User: A helix-borne tyrosine near the start of the transcriptional repressor LexA, from Bacillota, lies ringed by the loops of a designed antibody Fv. What does this site want from a binder?

Target: MYSNLYYKQVEILNFIKYSTNENGYSPSIREIAKGVNLNSSSTVFCHLKKLEKLGYIKRKPNQPRSIIVLD

Starting design: VH: EVQLVQSGAEVKKPGASVKVSCKASGYTSRKGAYHWVRQAPGQGLEWIGGISLSLDVDFYRRKFQGRVTMTADTSTSTVYMELSSLRSEDTAVYYCARTKLLSLYFAYWGQGTLVTVSS VL: DVQVTQSPSSLSASVGDRVTITCRSSESLSGGPGSYGLSWYLHKPGKAPQLLIYERKKRASGVPDRFSGSGSGTDFTLTISSLQPEDFATYYCQQSHGPPWTFGQGTKVEIK

Backbone model:
């Protein structure tokens, strides 16, 4: 059984890494939503909060394009 | 660095089950995911599934769904893969592998466990 | 499922040769998470596989600079600029564009 949570978390993380590598700056929440086929920026935000809590990213609240993937 | 040490070789009959262990040592983080990959004789590598302790989820390749279970014992830093209803075509070397974070590549590998299924 | 196919299936080479192995995916790995999910492994009989290249072109820790990865879309290449005795092994590409994560069938590099 594939877990949608695992795949979506990986998908979002890789999109941030891909977008940052190609553009030189991190993607907006809206761009992440489009890139991983989510209809809602609030859904992406919930995923980002979980990734941040678990230590996979850091970001500055209320600052667009502030996401850094932690290794 | 992480070291993954697997349990020893197994010989099983068709219809039986096997449970392979993979113990992690060194700098182990909850953020990495553990995966299982096998190689049948004369064949390439085949991903089976994995488990993420941080996300508390397990996930399996569809062809193994219903026959494979992956679990973990965090107190001993050990993950397990159990494969049931064994067939001769399940004869393979089974590797545990681990990602650094949620990455899609396997940075650390165990030494492999040969499982032989024969009558 | 996304399939990846390696070419050649085997090759014979001498120490010092430049070796090129190709990995072709059944779907484009451009855009989105898939572009990061192409990696290369070295595997010797009786040993664990060893990560060589991750995220298409990044060398794993401790991997000599004679190994390089390149490519995009459907076509990817592993290059060994000057083959060494320890490089005789089977090489696998692996895609992580989408589940299930799949490996190429392998390329055996043998001593000539």
């Amino acid at each position: 059984m594939y877990s949608n949570l695992y795949y979506k978390q990986v998908e979002i993380l890789n999109f941030i890494k891909y977008s940052t590598n190609e553009n030189g700056y991190s993607p907006s929440i809206r761009e992440i939503a489009k890139g991983v086929n989510l209809n809602s920026s609030s859904t992406v935000f919930c995923h980002l909060k979980k990734l941040e809590k678990l230590g996979y990213i850091k970001r500055k609240p209320n600052q667009p394009r502030s996401i850094i993937v932690l290794d | 660095e992480v070291q993954l040490v697997q349990s020893g070789a197994e010989v099983k009959k068709p219809g039986a089950s096997v449970k392979v262990s993979c113990k992690a040592s060194g700098y182990t983080s909850r953020k990495g995911a553990y995966h299982w990959v096998r190689q049948a004789p004369g064949q390439g590598l085949e991903w089976i599934g994995g488990i993420s302790l941080s996300l508390d989820v397990d996930f399996y390749r569809r062809k193994f769904q219903g026959r494979v279970t992956m679990t973990a014992d965090t107190s001993t830093s050990t993950v397990y893969m159990e494969l049931s209803s064994l067939r001769s075509e399940d004869t393979a070397v089974y590797y545990c592998a681990r990602t650094k974070l949620l990455s899609l590549y396997f940075a650390y590998w165990g030494q492999g466990t040969l499982v032989t299924v024969s009558s | 499922d996304v399939q990846v196919t390696q070419s050649p299936s085997s090759l014979s080479a001498s120490v010092g040769d430049r070796v090129t192995i190709t990995c072709r995916s059944s779907e484009s790995l451009s855009g989105g998470p898939g572009s990061y999910g192409l990696s290369w492994y070295l595997h010797k009989p009786g040993k664990a596989p060893q990560l060589l290249i991750y995220e298409r072109k990044k060398r794993a820790s401790g991997v000599p600079d004679r190994f390089s990865g390149s490519g995009s879309g459907t076509d990817f290449t592993l290059t060994i600029s000057s083959l060494q005795p320890e490089d005789f092994a089977t090489y696998y590409c692996q895609q992580s564009h989408g589940p299930p994560w799949t490996f190429g069938q392998g390329t055996k590099v043998e001593i000539k």

Reply: That tyrosine is target Y6, and the site extends to target Y56 and along the helix to Y18. All structures and outcomes here are computed, with each edit's effect inferred from a modelled interface rather than measured. Binder residues are marked heavy or light and numbered sequentially along each chain. Each round is compared with the parent sequence, the best design so far.

User: What does heavy K31M/H35W do?

Reply: It is predicted to be harmful. In CDR-H1, heavy K31 hydrogen-bonds to the target G55 backbone, while heavy H35 grazes target Y6. Methionine cannot make that side-chain bond, and tryptophan needs more room, but the variant has no reliable placement to confirm either explanation.

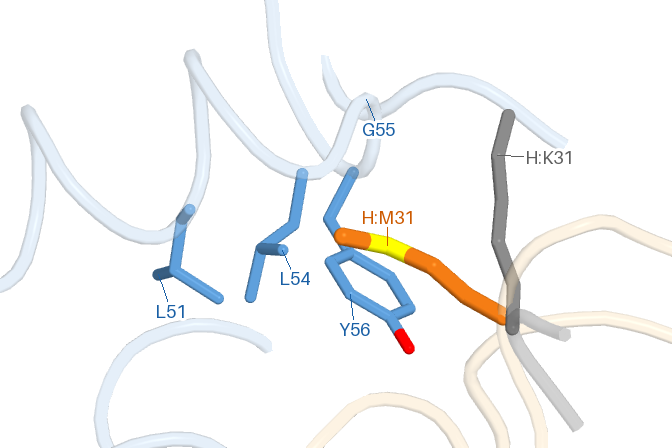
Heavy K31M is overlaid on the parent's pose near target G55 and Y56, with the old side chain gray, the new orange and target residues blue. These views use one predicted model apiece and draw its polar contacts as dashes; a bond that most other predictions lack is treated as absent in the text.

User: And heavy K31Q/L55W with light R56K?

Reply: Predicted binding is much weaker. Heavy K31 is again replaced, heavy L55 grows bulkier where it meets target Y6 and Q9, and light R56 has no steady contact to lose. The new arrangement is uncertain, so the cause stays open.

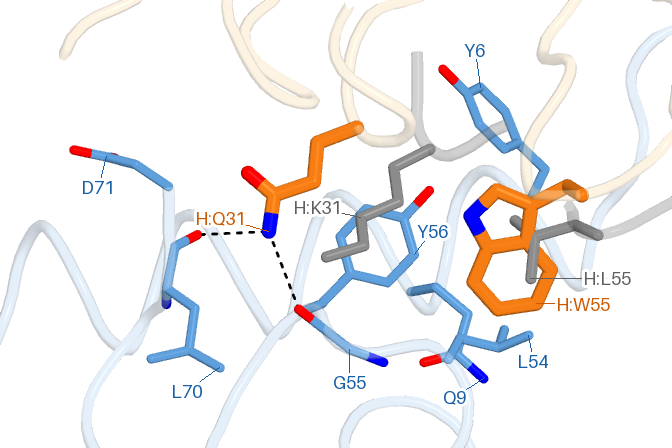
Heavy K31Q/L55W is shown with target Y6, Q9, G55 and Y56.

User: What about light G32D, in CDR-L1?

Reply: It is expected to hurt. The glycine only brushes target F15 and Y18, and the variant cannot be placed with confidence. Added charge or reduced loop flexibility might matter in this parent sequence, but the contacts explain little.

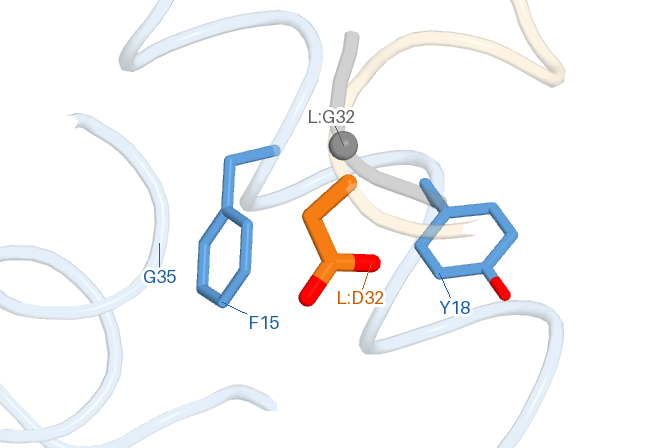
Light G32D appears beside target F15, Y18 and G35.

User: How does light P33W/Y36L fare, in the same loop?

Reply: This is a better predicted binder and becomes the parent sequence. Light P33 rests against target E11 and N14, whereas tryptophan covers target E11, F15 and Y18 and hydrogen-bonds to the target G35 backbone. Light L36 keeps target Y18 but gives up the tyrosine's bond to the target K17 backbone. A broad ring with a hydrogen-bond donor plausibly suits this aromatic patch, although neither edit is tested alone.

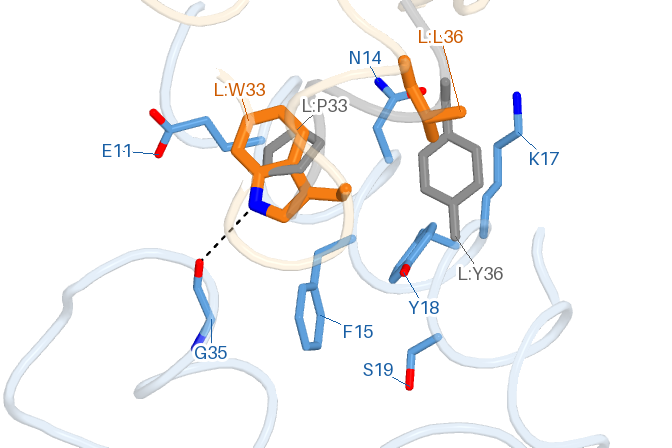
Light P33W/Y36L is drawn with target E11, F15, K17, Y18 and G35.

User: What happens with heavy S54V/L102Q and light P99N?

Reply: The predicted effect is strongly negative. Valine lacks the hydroxyl that heavy S54 offers target Y56. Polar amides replace heavy L102, which nestles against target V10, L13 and Y56, and light P99, which touches target Y2 and Y7. Any of these could contribute, and no dependable complex emerges.

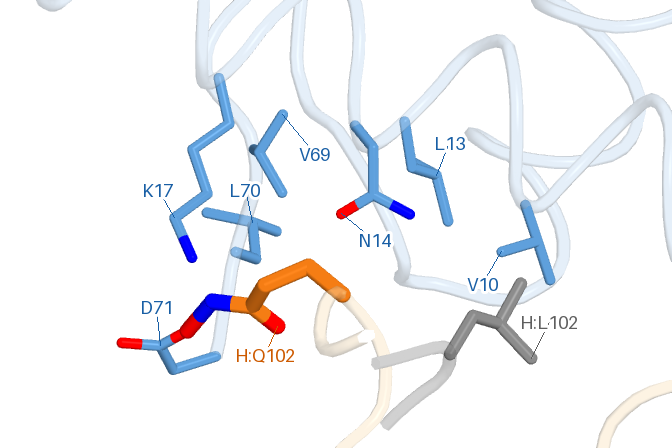
Heavy L102Q is shown near target V10, L13 and N14.

User: And heavy F59W/L102H with light G32L?

Reply: That makes a far poorer predicted binder, with no trustworthy pose. It enlarges heavy F59 beside target Y6 and light G32 near target Y18. Heavy L102 again turns more polar, which hints that its largely hydrophobic surroundings prefer leucine, though neither round isolates it.

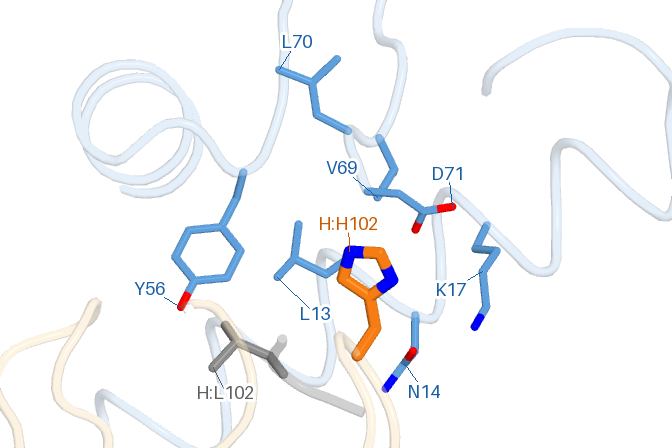
Heavy L102H appears with target L13, N14 and Y56.

User: What does heavy L55F do, in CDR-H2?

Reply: Predicted binding is stronger, and the edit is carried forward. Leucine touches target Y6, Q9 and L54; phenylalanine keeps these and also reaches target K50 and Y56. Its flat ring probably fills this space between helices more fully, even as heavy A33 and H35 lose their hold on target Y6.

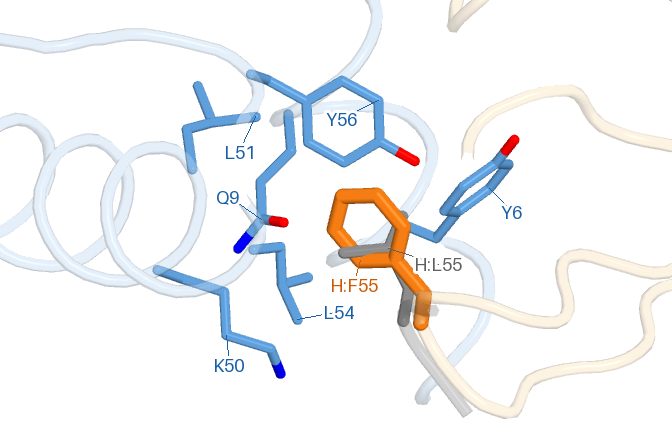
Heavy L55F is drawn among target Y6, Q9, K50, L54 and Y56.

User: How about heavy S52G/F59Y?

Reply: It is expected to hurt badly. Both original CDR-H2 residues lean on target Y6, and heavy F59 also meets target Y7. Glycine removes a side chain and tyrosine adds a hydroxyl; either might disturb the fit, but the variant's geometry is unresolved.

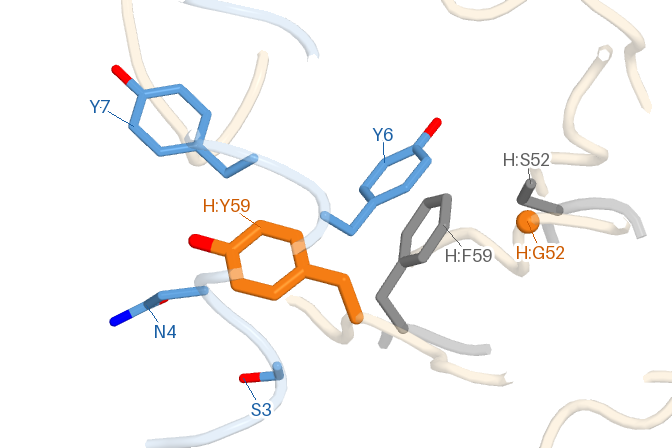
Heavy S52G/F59Y is shown beside target Y6 and Y7.

User: And heavy D56E/L101F with light G31M?

Reply: The combination is predicted to be very harmful. Heavy L101 contacts target Y56 and D71, while phenylalanine lies against target V69, L70 and D71, and heavy K31 loses its backbone bond to target Y56. The other new side chains make no lasting contact, so disruption around target Y56 is a plausible cause.

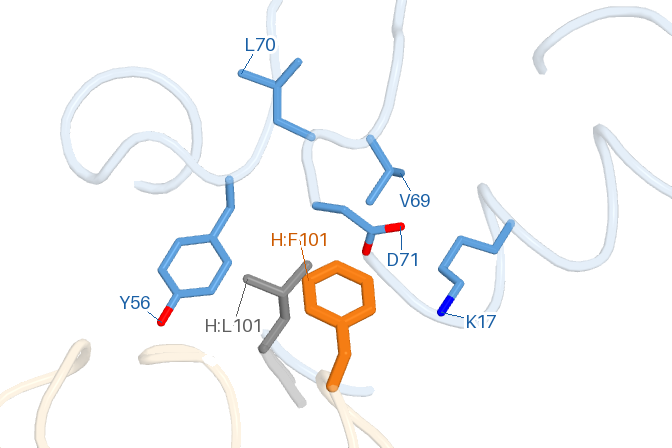
Heavy L101F appears with target Y56, V69, L70 and D71.

User: What comes of heavy A33I/F59G/L101N?

Reply: Predicted binding is far weaker, and the binder shifts. Heavy G59 lacks the ring that meets target Y6 and Y7, and heavy I33 merely skims target V10. Heavy N101 gains a bond to the target L70 backbone, but heavy S52 and L102 let go of target Y6, and light W33 loses its hydrogen bond. These losses seem to outweigh the gain.

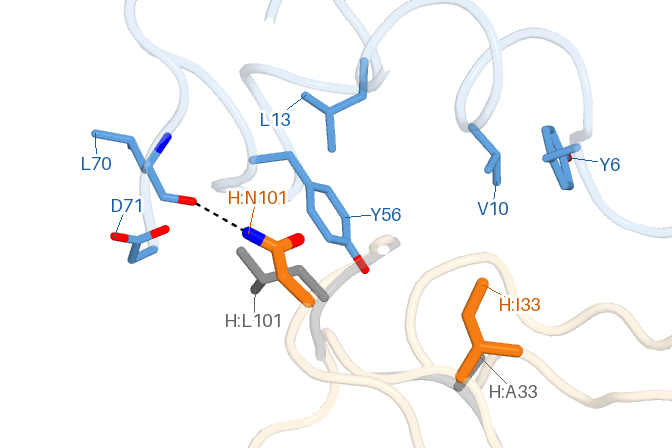
Heavy A33I/L101N is drawn near target Y6, V10, Y56 and L70.

User: What about heavy S52N?

Reply: Its predicted effect is negative. Asparagine keeps serine's contact with target Y6 and adds a hydrogen bond to it, but neighbouring heavy S54 loses its bond to target Y56. The larger side chain may unsettle the loop, so a new hydrogen bond needs judging alongside what it displaces.

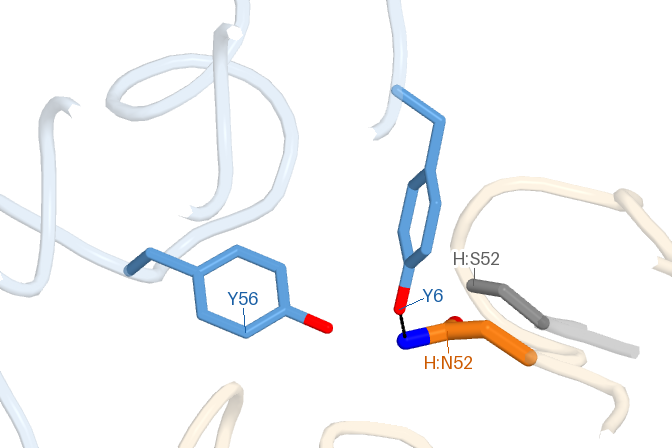
Heavy S52N is shown with target Y6 and Y56.

User: And heavy K100R, in CDR-H3?

Reply: It is predicted to be harmless but brings no clear gain, so the parent sequence stays. Neither side chain steadily touches the target, and both carry a positive charge.

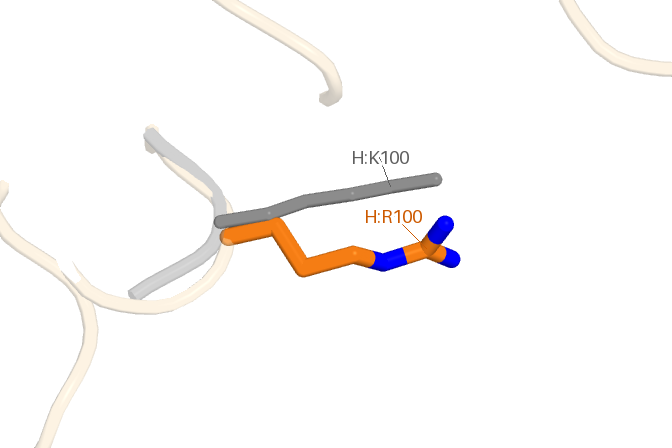
Heavy K100R is shown with no target residue close enough to draw.

User: How does heavy S52K fare?

Reply: It gives a much poorer predicted binder. A long, charged side chain replaces the serine against target Y6, and no convincing pose results. Together with the asparagine round, this suggests that space here is tight.

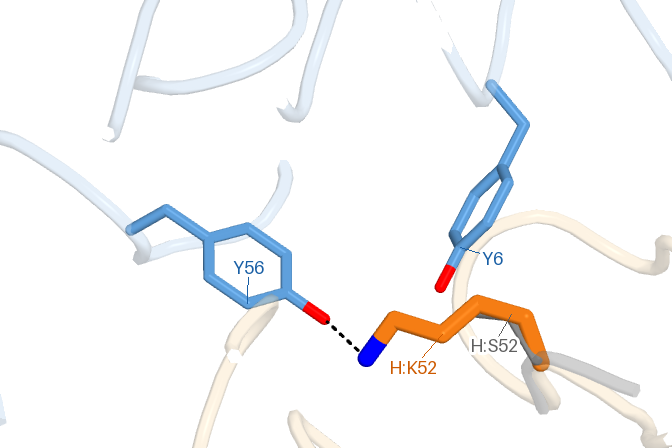
Heavy S52K appears beside target Y6 and Y56.

User: What does heavy F55Q do?

Reply: This edit is expected to hurt greatly. It removes the ring lying among target Y6, K50, L54 and Y56, leaving the complex poorly defined. Flexible, polar glutamine presumably cannot replace that hydrophobic surface.

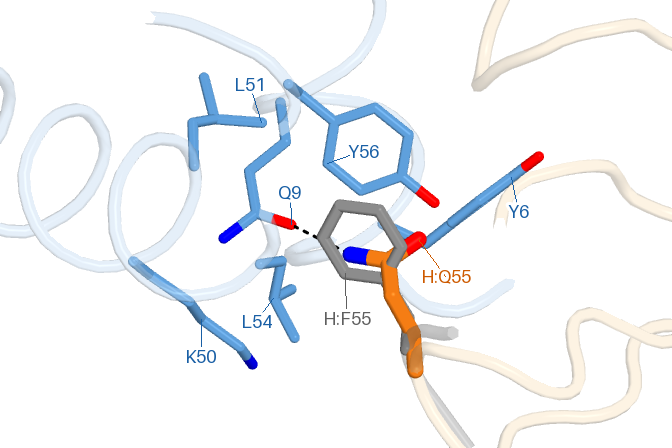
Heavy F55Q is drawn with target Y6, K50, L54 and Y56.

User: And heavy F55M/F59Y?

Reply: The predicted effect is sharply negative, with no reliable placement. Both edits border target Y6, and methionine is hydrophobic but lacks phenylalanine's flat face. Heavy F59Y also appears in an earlier unfavorable round, so the blame cannot be assigned.

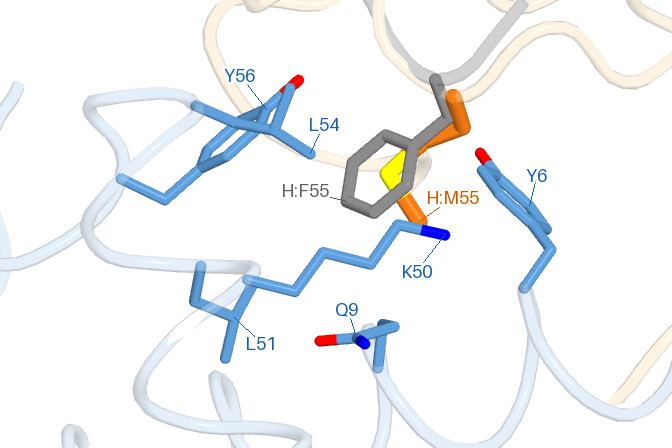
Heavy F55M is shown among target Y6, Q9, L54 and Y56.

User: What about heavy S103H, in CDR-H3?

Reply: Predicted binding is weaker. Serine hardly reaches target N14, whereas histidine touches and hydrogen-bonds to target K17. Meanwhile light W33 loses its bond to the target G35 backbone, which may cost more than the new contact provides.

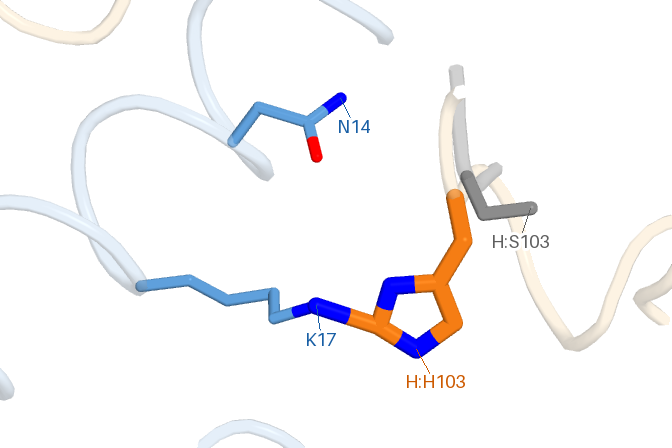
Heavy S103H appears near target N14 and K17.

User: What happens with heavy L101S and light G32D/P99L?

Reply: The set is predicted to be helpful and joins the parent sequence. In CDR-L3, light L99 spans target Y2 and Y7, where the parent's proline meets only the latter. Light D32 settles against target Y18, while heavy S101 largely gives up leucine's packing with target Y56 and D71. Elsewhere, heavy K31 gains a bond to the target L70 backbone, and the light S96 backbone bonds to target Y7. No edit earns sole credit. Light G32D is unfavorable alone in the starting design, so it either depends on context or is offset by its companions.

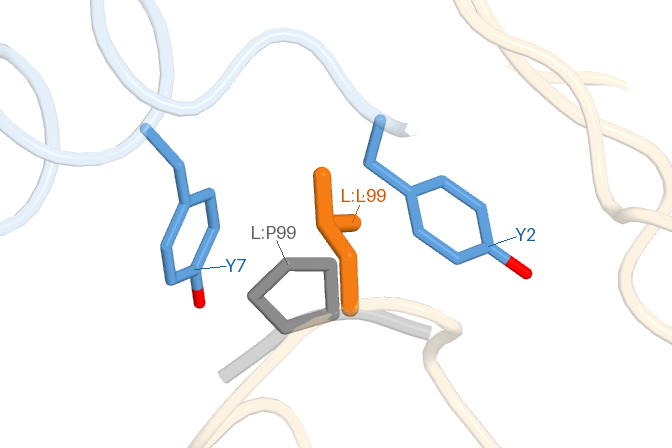
Light P99L is drawn beside target Y2 and Y7.

User: And light W33F/S96L/L99F?

Reply: That is predicted to be severely harmful. Light F33 cannot donate tryptophan's hydrogen bond to target G35, and the other edits add bulk near target Y7. Without a credible pose, lost bonding and crowding cannot be told apart.

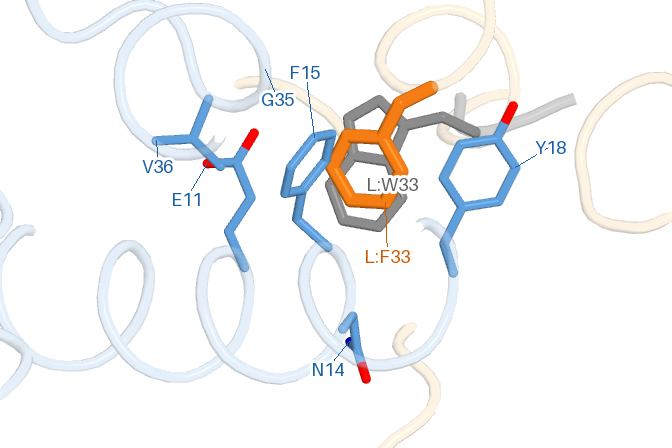
Light W33F is shown with target E11, F15, Y18 and G35.

User: Which design is best overall?

Reply: The one carrying heavy L55F/L101S and light G32D/P33W/Y36L/P99L. It is a far better predicted binder than the start, though confidence in its modelled interface is only moderate.

Final design: VH: EVQLVQSGAEVKKPGASVKVSCKASGYTSRKGAYHWVRQAPGQGLEWIGGISLSFDVDFYRRKFQGRVTMTADTSTSTVYMELSSLRSEDTAVYYCARTKSLSLYFAYWGQGTLVTVSS VL: DVQVTQSPSSLSASVGDRVTITCRSSESLSGDWGSLGLSWYLHKPGKAPQLLIYERKKRASGVPDRFSGSGSGTDFTLTISSLQPEDFATYYCQQSHGLPWTFGQGTKVEIK

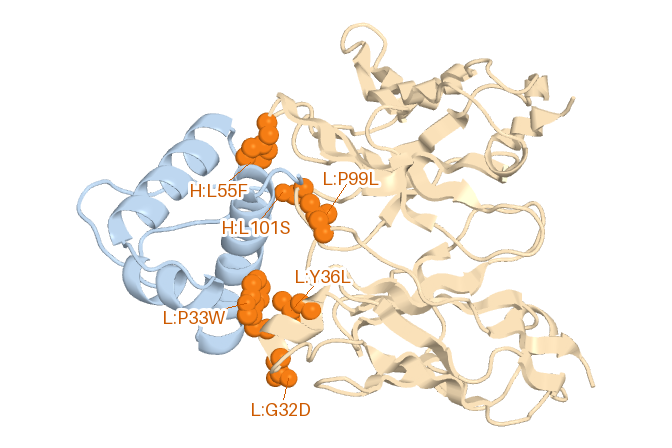
The whole final complex shows the target in pale blue and the binder in pale orange, with side chains that differ from the start as orange spheres.

User: So what does this target want?

Reply: The predictions favor hydrophobic and aromatic packing around its tyrosines, supported by hydrogen bonds to its backbone. The clearest evidence is beside target Y6, where single edits favor phenylalanine at heavy 55 and a small serine at heavy 52.

Combined edits, less decisively, support light W33 across target F15 and Y18, light L99 against target Y2 and Y7, heavy F59 on target Y6, and heavy L102 among target V10, L13 and Y56. Heavy K31 and S54 supply hydrogen bonds around target Y56.

The predictions argue against enlarging heavy 52, putting polar side chains at heavy 55 or probably heavy 102, and adding a contact at the expense of existing hydrogen bonds to target Y56 or G35.